The starting design is a helical minibinder of 63 residues that rests mainly its first and fourth helices against the target, a DUF952 domain-containing protein from Sordariomycetes. All structures and binding outcomes here are computed predictions, and none comes from an assay.

Target sequence: MHSPSLNWLFKMSSESPPKYIYKIIPSPPEDPFPKELPLSELDRNDGFVHLSTSSQVPKTADLFFTKASSLWIIKLEYAQFATDSMKWEGGYPHLYGNFGAKNVDSVEKFIREQDQTWGQVMEKSSWLQ

Starting design: MLTREDIAAILSQFLGAEFRRVRIPEPKNERERKLYAILRAYKEGDEEAMQRAAEDFLDFIQQ

Predicted complex (target, then binder):
């Protein structure tokens, strides 16, 4: 007999838009934050900005930022983006457009030691919601 | 060590949720060559090749 709560959680995570969406960058953003964030080579080549949900950030960092000891994570409010500019491809949010200073809620820096994963560092963060 | 789930996540992010149905086209550049190598190994079920191809791709895009 399968638990209804497991099915409910799966549907909830796959159907509800998040309040916040995140960009991971390996260098400190300009201060003041620019009107448009400069595209990474990856984003430019792919034709969209790679974003992450709060639950995706730690694993994405551990998969794609293995050489970095510092990361800056930019918190954006999802509702600010037009529905047709945000596409969920493979369960990952892709922004066909860009964002800048007016879209930024806040920025948090994370630092890890050589013997830590990003998942370990980020599990304590109440900011990453 | 990348799990099969990790490799599926990489493929999903760069090829979309339907990556299992993607026909592997002629790659236009080194990035596509490395990405399609992951997909090929994934479809063949070659665990060692998936690991090597995924690590190679991830190293390439972090340059």
């Amino acid at each position: 007999m399968h638990s209804p709560s497991l099915n409910w959680l799966f549907k909830m995570s796959s159907e509800s838009p998040p309040k916040y969406i995140y960009k991971i960058i390996p260098s400190p953003p300009e201060d003041p934050f620019p009107k448009e964030l400069p595209l990474s080579e990856l984003d430019r080549n792919d034709g969209f900005v790679h974003l992450s949900t709060s639950s995706q950030v730690p694993k994405t960092a551990d998969l794609f930022f293995t050489k970095a000891s510092s990361l800056w994570i930019i918190k954006l409010e999802y509702a600010q983006f037009a529905t047709d500019s945000m596409k969920w491809e493979g369960g990952y949010p892709h922004l066909y457009g860009n964002f800048g200073a007016k879209n930024v809620d806040s920025v948090e820096k994370f630092i890890r030691e050589q013997d830590q994963t990003w998942g370990q560092v980020m599990e304590k963060s109440s900011w990453l919601q | 060590m990348l799990t099969r789930e990790d490799i599926a996540a990489i493929l999903s992010q760069f090829l979309g949720a339907e990556f299992r149905r993607v026909r592997i086209p002629e790659p236009k550049n080194e990035r596509e060559r490395k990405l399609y190598a992951i997909l090929r190994a994934y479809k063949e079920g070659d665990e060692e090749a998936m690991q090597r191809a995924a690590e190679d791709f991830l190293d390439f895009i972090q340059q």

On the binder's first helix, Gln13 hydrogen-bonds to target His50 and lies against target Phe64 and Tyr92, while Phe14 meets target Leu42, His50 and Phe64. Binder residues Leu58, Ile61 and Gln62, on the fourth helix, also gather around target Phe64. Salt bridges join binder Asp6 to target Lys59 and binder Arg31 to target Asp46.

Each mutant is made from, and compared with, the parent sequence, meaning the best design so far. Residues belong to the binder unless marked as the target's.

The mutant with glutamate in place of Gln13, valine in place of Ala17 and glutamine in place of Asp59 is predicted to associate less readily than the parent sequence. It has no reliable bound structure, so its new contacts are unknown. Ala17 and Asp59 only graze the target in the parent, which makes a charge beside target Phe64 and Tyr92 a plausible but unproven cause.

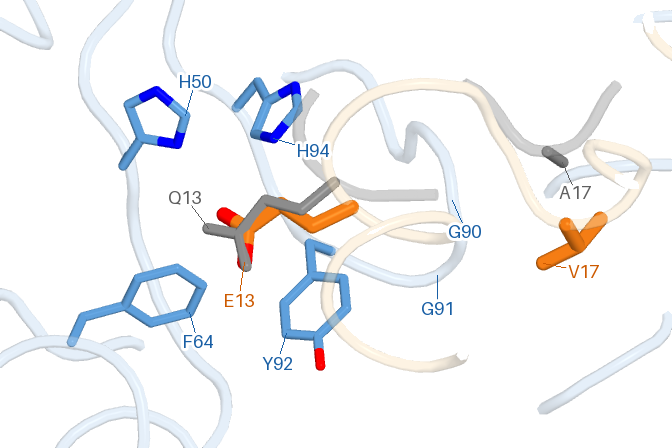
Glutamate in place of Gln13 and valine in place of Ala17, with old side chains gray, new ones orange, and target residues including His50, Phe64, Gly90 and Tyr92 blue. Each close-up shows one of several predicted models, with close polar atoms joined by dashes; a bond that most other predictions lack is treated as absent in the text.

With tyrosine in place of Gln13 and tryptophan in place of both Gly16 and Leu58, the design is, by the model's reckoning, a far weaker binder. Its placement is uncertain. All three mutations add bulk and could crowd the surface near target Phe64 and Gly90.

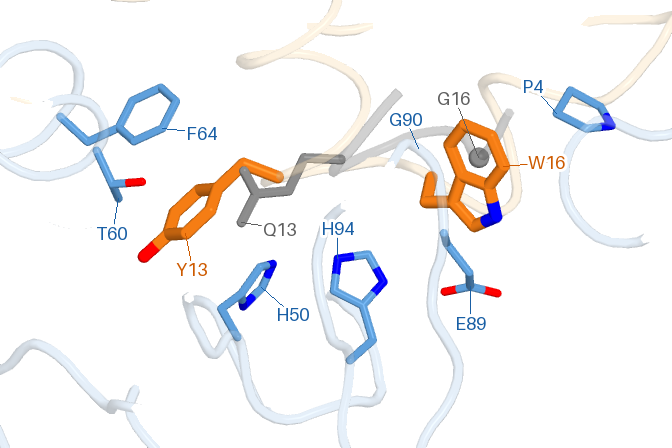
Tyrosine in place of Gln13 and tryptophan in place of Gly16, with target His50, Phe64, Glu89 and Gly90.

With methionine in place of both Leu2 and Arg31, and leucine in place of Ile61, predicted affinity falls. No dependable complex emerges. Methionine cannot keep the salt bridge to target Asp46, and leucine reshapes a contact with target Leu42 and Phe64, but the effects cannot be separated.

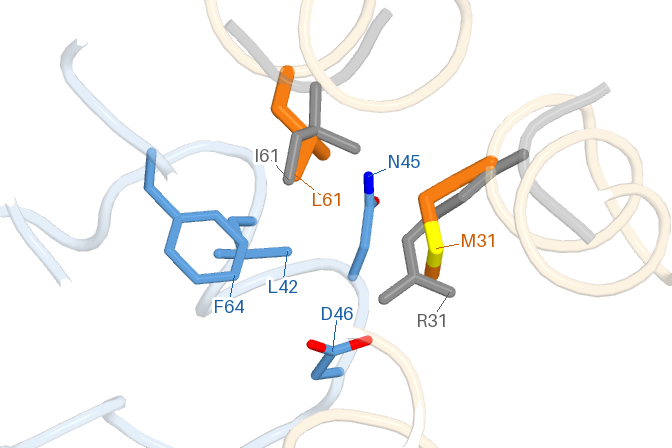
Leucine in place of Ile61 and methionine in place of Arg31, with target Leu42, Asn45, Asp46 and Phe64.

The predicted effect of valine in place of Phe14 is about neutral, and the parent sequence stays. Valine still reaches target Leu42 and Phe64, though not His50, suggesting that the ring is dispensable. Among other shifts, Gln13 trades its hydrogen bond to target His50 for bonds to target Thr60 and His94.

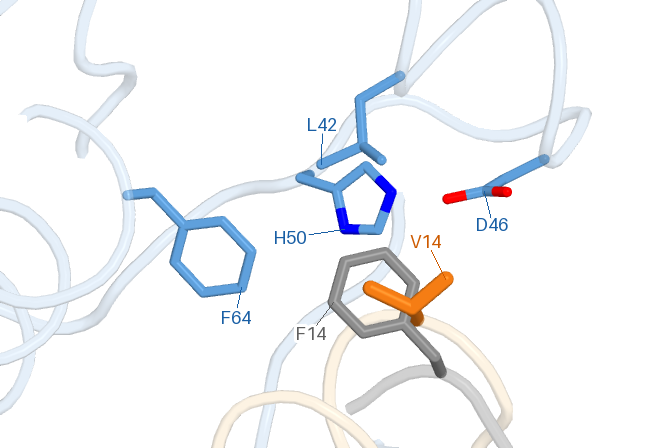
Valine in place of Phe14, with target Leu42, Asp46, His50 and Phe64.

A mutant combining valine in place of Phe14, threonine in place of Glu32 and leucine in place of Lys43 is expected to associate less readily. Since the valine alone is neutral, suspicion falls on the two third-helix mutations. Neither original residue steadily touches the target and the mutant's position is unresolved, so contacts do not explain the loss.

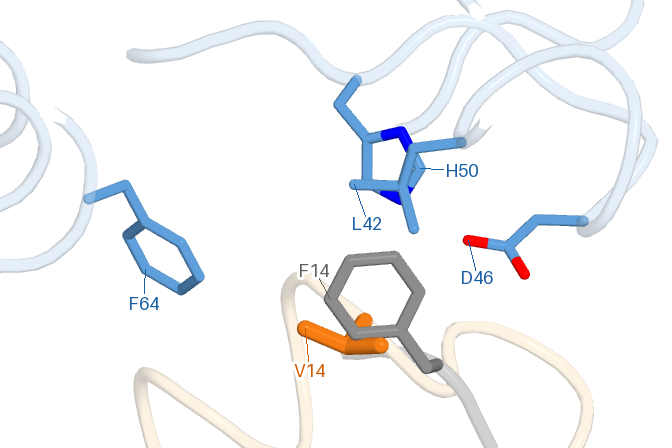
Valine in place of Phe14 in the triple mutant, with target Leu42, His50 and Phe64.

Leucine in place of Gln13 makes a weaker binder in the model, without a trustworthy bound structure. Leucine's side chain cannot hydrogen-bond to target His50, and its branched shape may fit poorly between target Phe64 and Tyr92.

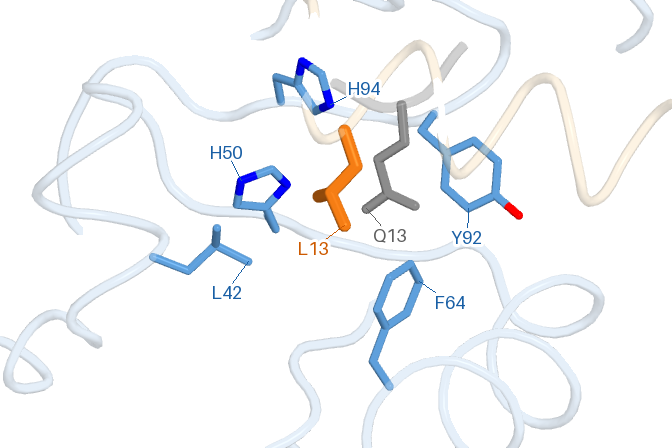
Leucine in place of Gln13, with target His50, Phe64, Tyr92 and His94.

With tyrosine in place of Gln62, computed affinity drops sharply. The glutamine hydrogen-bonds to target Thr66, including its backbone, while leaning on target Phe64. The new contacts are unknown, but a large rigid ring probably cannot reproduce the amide's bonding geometry.

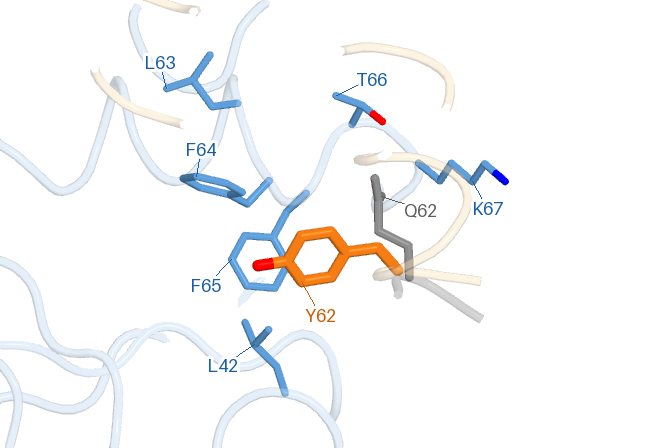
Tyrosine in place of Gln62, with target Phe64, Phe65, Thr66 and Lys67.

The modelled effect of threonine in place of Gln13 on binding is negative. The binder cannot be placed with confidence. Threonine is short and branches next to the backbone, so it may fail to reach the target rings that glutamine contacts.

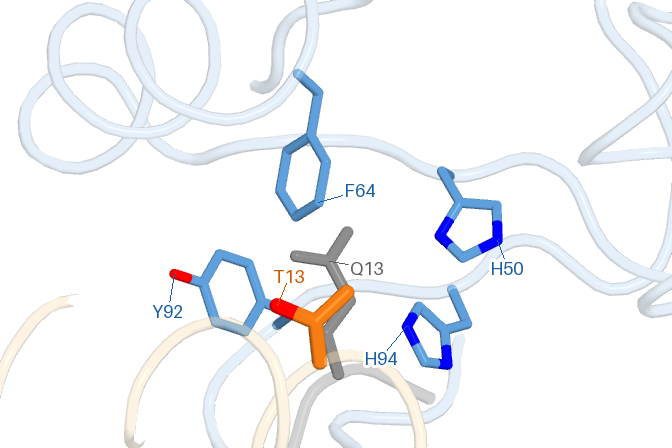
Threonine in place of Gln13, with target His50, Phe64, Tyr92 and His94.

The mutant with phenylalanine in place of Leu58 is predicted to associate far less readily. Leucine sits against target Phe64 in the parent sequence. Although the mutant gives no clear structure, the result suggests that this spot has little room for an aromatic ring.

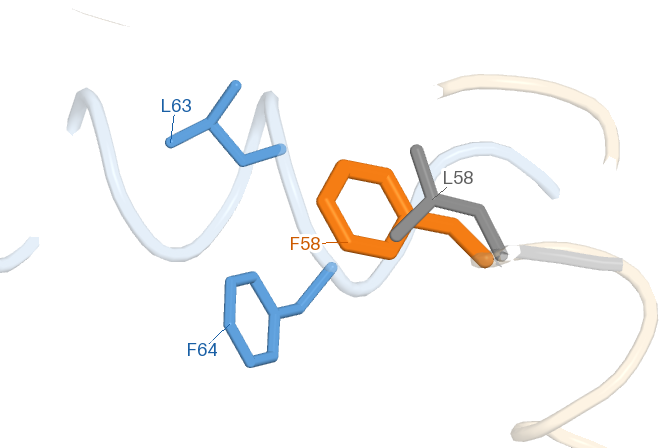
Phenylalanine in place of Leu58, with target Leu63 and Phe64.

Glutamine in place of Asp6, leucine in place of Ala9 and asparagine in place of Phe14 give a much weaker binder by the model's reckoning, with no settled arrangement on the target. Losing the salt bridge to target Lys59 could contribute, as could putting a polar amide against target Leu42 and Phe64.

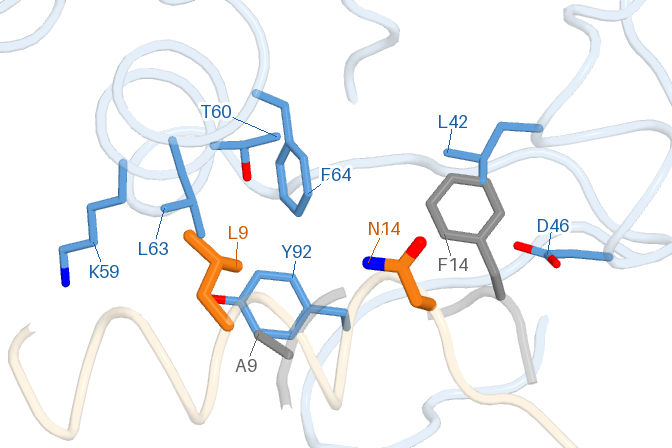
Asparagine in place of Phe14 and leucine in place of Ala9, with target Leu42, Lys59, Phe64 and Tyr92.

With glutamate in place of Ser12 and tyrosine in place of Gln62, predicted affinity falls steeply, and the complex is poorly defined. The tyrosine already causes a large loss alone, so little can be concluded about glutamate at a position that faces target Gly90.

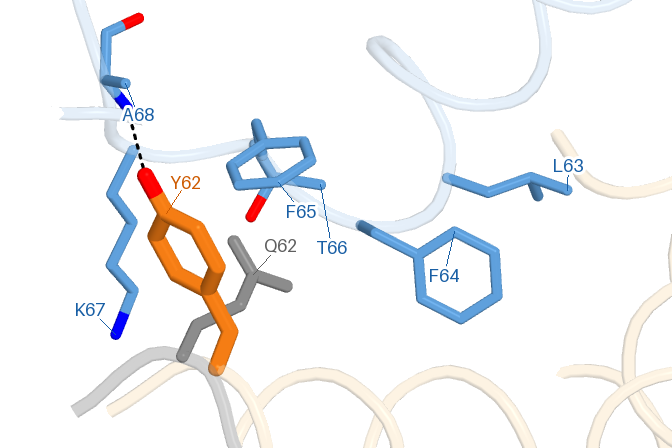
Tyrosine in place of Gln62 in the double mutant, with target Phe64, Thr66 and Lys67.

The computed effect of proline in place of Ala17 on binding is strongly negative. Alanine only brushes target Gly90, and the mutant has no reliable placement, so contacts explain little. Proline lacks a backbone amide hydrogen and restricts the chain, and it may distort the second helix.

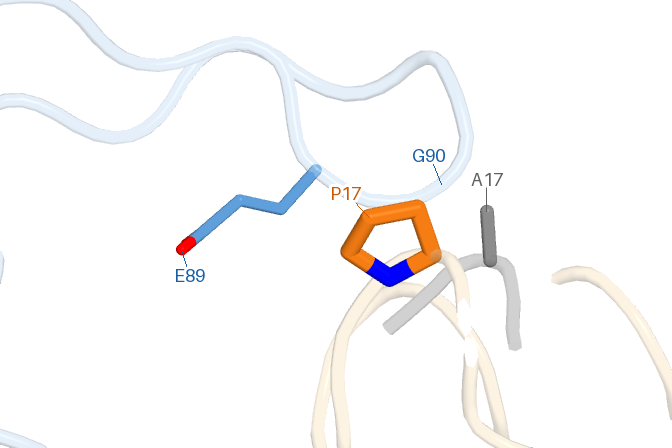
Proline in place of Ala17, with target Glu89 and Gly90.

The mutant with asparagine in place of Ser12 and tyrosine in place of Phe60 is predicted to associate more readily, and it becomes the parent sequence. Asn12 keeps serine's contact with target Gly90 and extends to target Tyr92, while neither residue at position 60 makes a steady contact. The longer reach of Asn12 may explain the gain, though neither mutation is tested alone. Gln13 loses its hydrogen bond to target His50, which therefore appears nonessential.

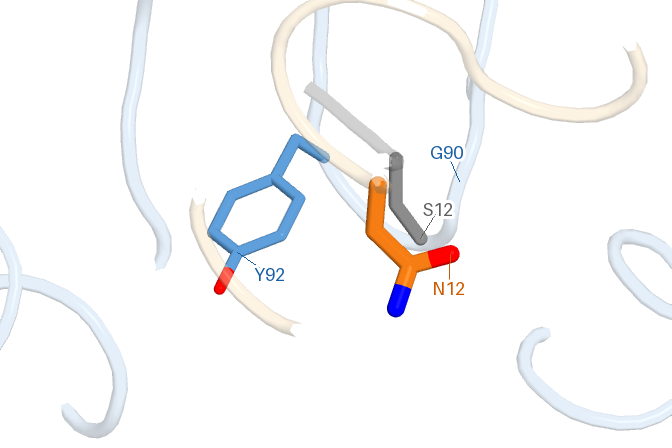
Asparagine in place of Ser12, with target Gly90 and Tyr92.

Histidine in place of Ala9, methionine in place of Gln13 and serine in place of Phe14 make a weaker binder in the model. Where alanine hardly reaches the target, His9 hydrogen-bonds to target Thr60 and Tyr92, and Met13 lies against target His50, Phe64 and Tyr92. Ser14, however, gives up nearly all of phenylalanine's contact with target Leu42, His50 and Phe64. That loss of nonpolar cover may outweigh the new bonds.

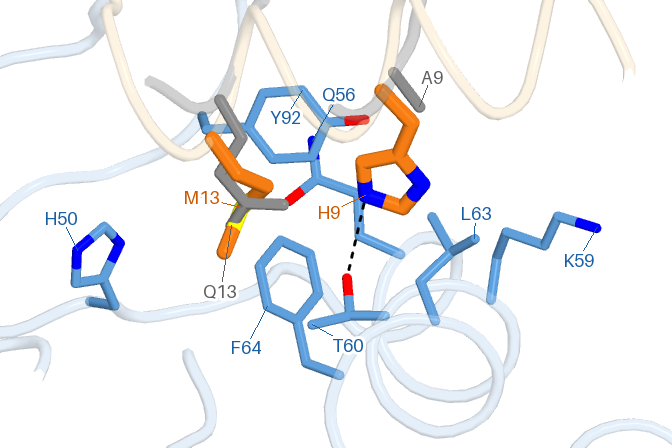
Methionine in place of Gln13 and histidine in place of Ala9, with target His50, Thr60, Phe64 and Tyr92.

With methionine in place of Gln13 as the only mutation, predicted affinity rises, and the change is carried forward. Like glutamine in the parent sequence, methionine touches target Phe64 and Tyr92 and makes a backbone hydrogen bond to target His94, while Ile10 loses contact with target Phe64. These contacts do not explain the gain. A nonpolar, unbranched chain may suit the aromatic surroundings better than polar glutamine or branched leucine and threonine.

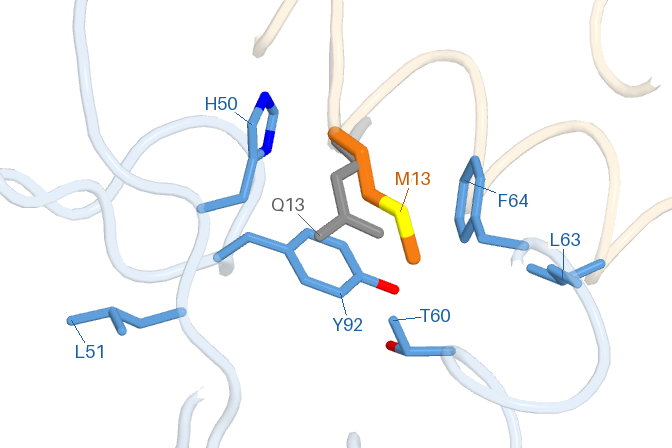
Methionine in place of Gln13, with target His50, Thr60, Phe64 and Tyr92.

The predicted effect on binding of phenylalanine in place of Met13, valine in place of Phe14 and methionine in place of Arg31 is strongly positive, and all three enter the parent sequence. Phe13 keeps methionine's contacts and adds target His50 and Thr60. Val14 still covers target Leu42 and Phe64, and a backbone hydrogen bond to target His50 replaces the old ring contact. Met31 exchanges the salt bridge to target Asp46 for contact with target Glu41, Leu42 and Asn45. Asn29 and Glu32 now hydrogen-bond to target Asn45, and Ile10 returns to target Phe64.

A smaller residue at 14 may make room for a ring at 13, but no single mutation can take the credit. Context probably matters, since in the starting design Val14 alone is neutral and Met31 is part of a losing combination.

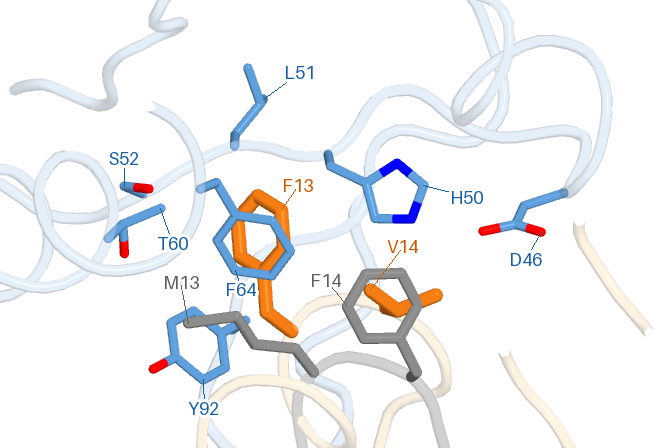
Phenylalanine in place of Met13 and valine in place of Phe14, with target His50, Thr60, Phe64 and Tyr92.

The mutant with glutamine in place of Val14, serine in place of Ala17 and tyrosine in place of Leu58 is expected to associate far less readily. Its bound structure is uncertain. It combines two likely liabilities beside target Phe64, a polar side chain at 14 and a ring at 58.

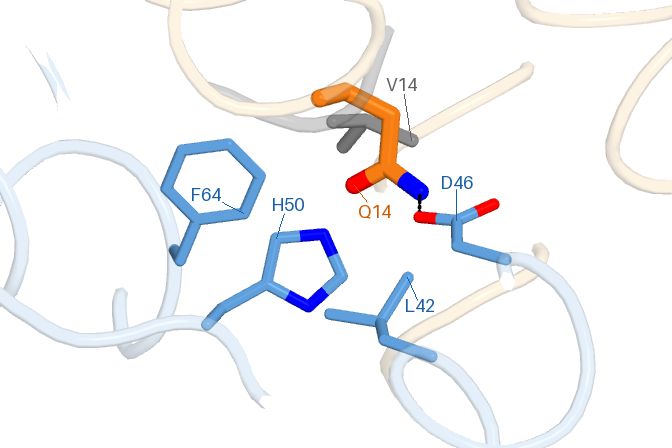
Glutamine in place of Val14, with target Leu42, Asp46, His50 and Phe64.

Phenylalanine in place of Tyr42 and leucine in place of Lys43 give a far weaker binder by the model's reckoning. Neither original residue steadily meets the target, yet both replacements touch target Pro4, and Phe42 also reaches target Trp8. Asn12 picks up target Leu9, and Ala17 picks up target Glu89. These contacts suggest that a greasier third helix encourages a different, less favorable placement.

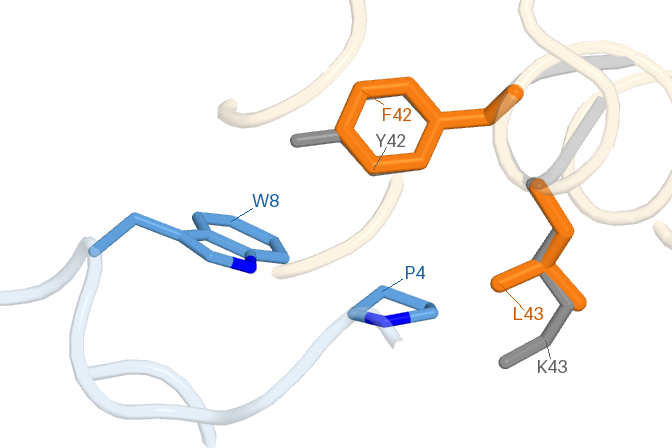
Phenylalanine in place of Tyr42 and leucine in place of Lys43, with target Pro4 and Trp8 and the old binder laid onto the new pose.

The best design overall carries asparagine in place of Ser12, phenylalanine in place of Gln13, valine in place of Phe14, methionine in place of Arg31 and tyrosine in place of Phe60. It is predicted to bind far better than the starting design, with a confidently modelled interface.

Final design: MLTREDIAAILNFVLGAEFRRVRIPEPKNEMERKLYAILRAYKEGDEEAMQRAAEDFLDYIQQ

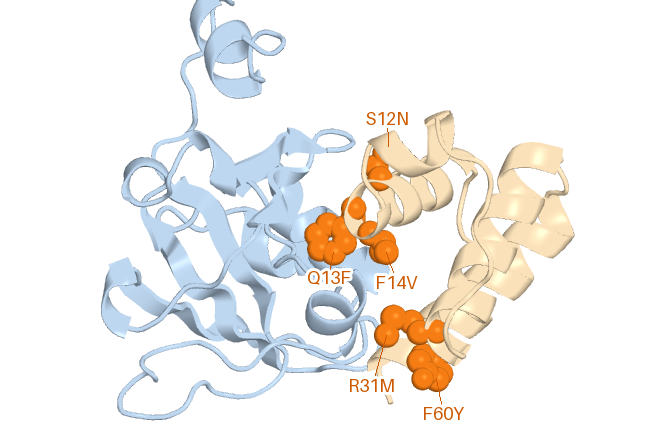
The whole final complex, with the target pale blue, the binder pale orange and the side chains that differ from the start as orange spheres.

The predictions favor a binder that surrounds target Phe64 with well-fitted nonpolar side chains: isoleucine at 10 and 61, leucine at 58, and phenylalanine at 13 paired with valine at 14. Methionine also suits position 13, and the best design has another at 31, against target Glu41, Leu42 and Asn45.

Polar residues border this core. Gln62 hydrogen-bonds to the target loop at Thr66 and Lys67, Asn12 rests on target Gly90 and Tyr92, and Asn29 and Glu32 bond to target Asn45. In the final complex, Tyr60 also bonds to target Glu41, while Asp6 and Asp59 pair with target Lys59 and Lys67, respectively.

Single mutants argue against leucine or threonine at 13, proline at 17, phenylalanine at 58 and tyrosine at 62. Less certainly, because the evidence comes from combined mutations, the predictions also disfavor polar side chains at 14, other aromatic rings at 58 and more hydrophobic residues at 42 and 43.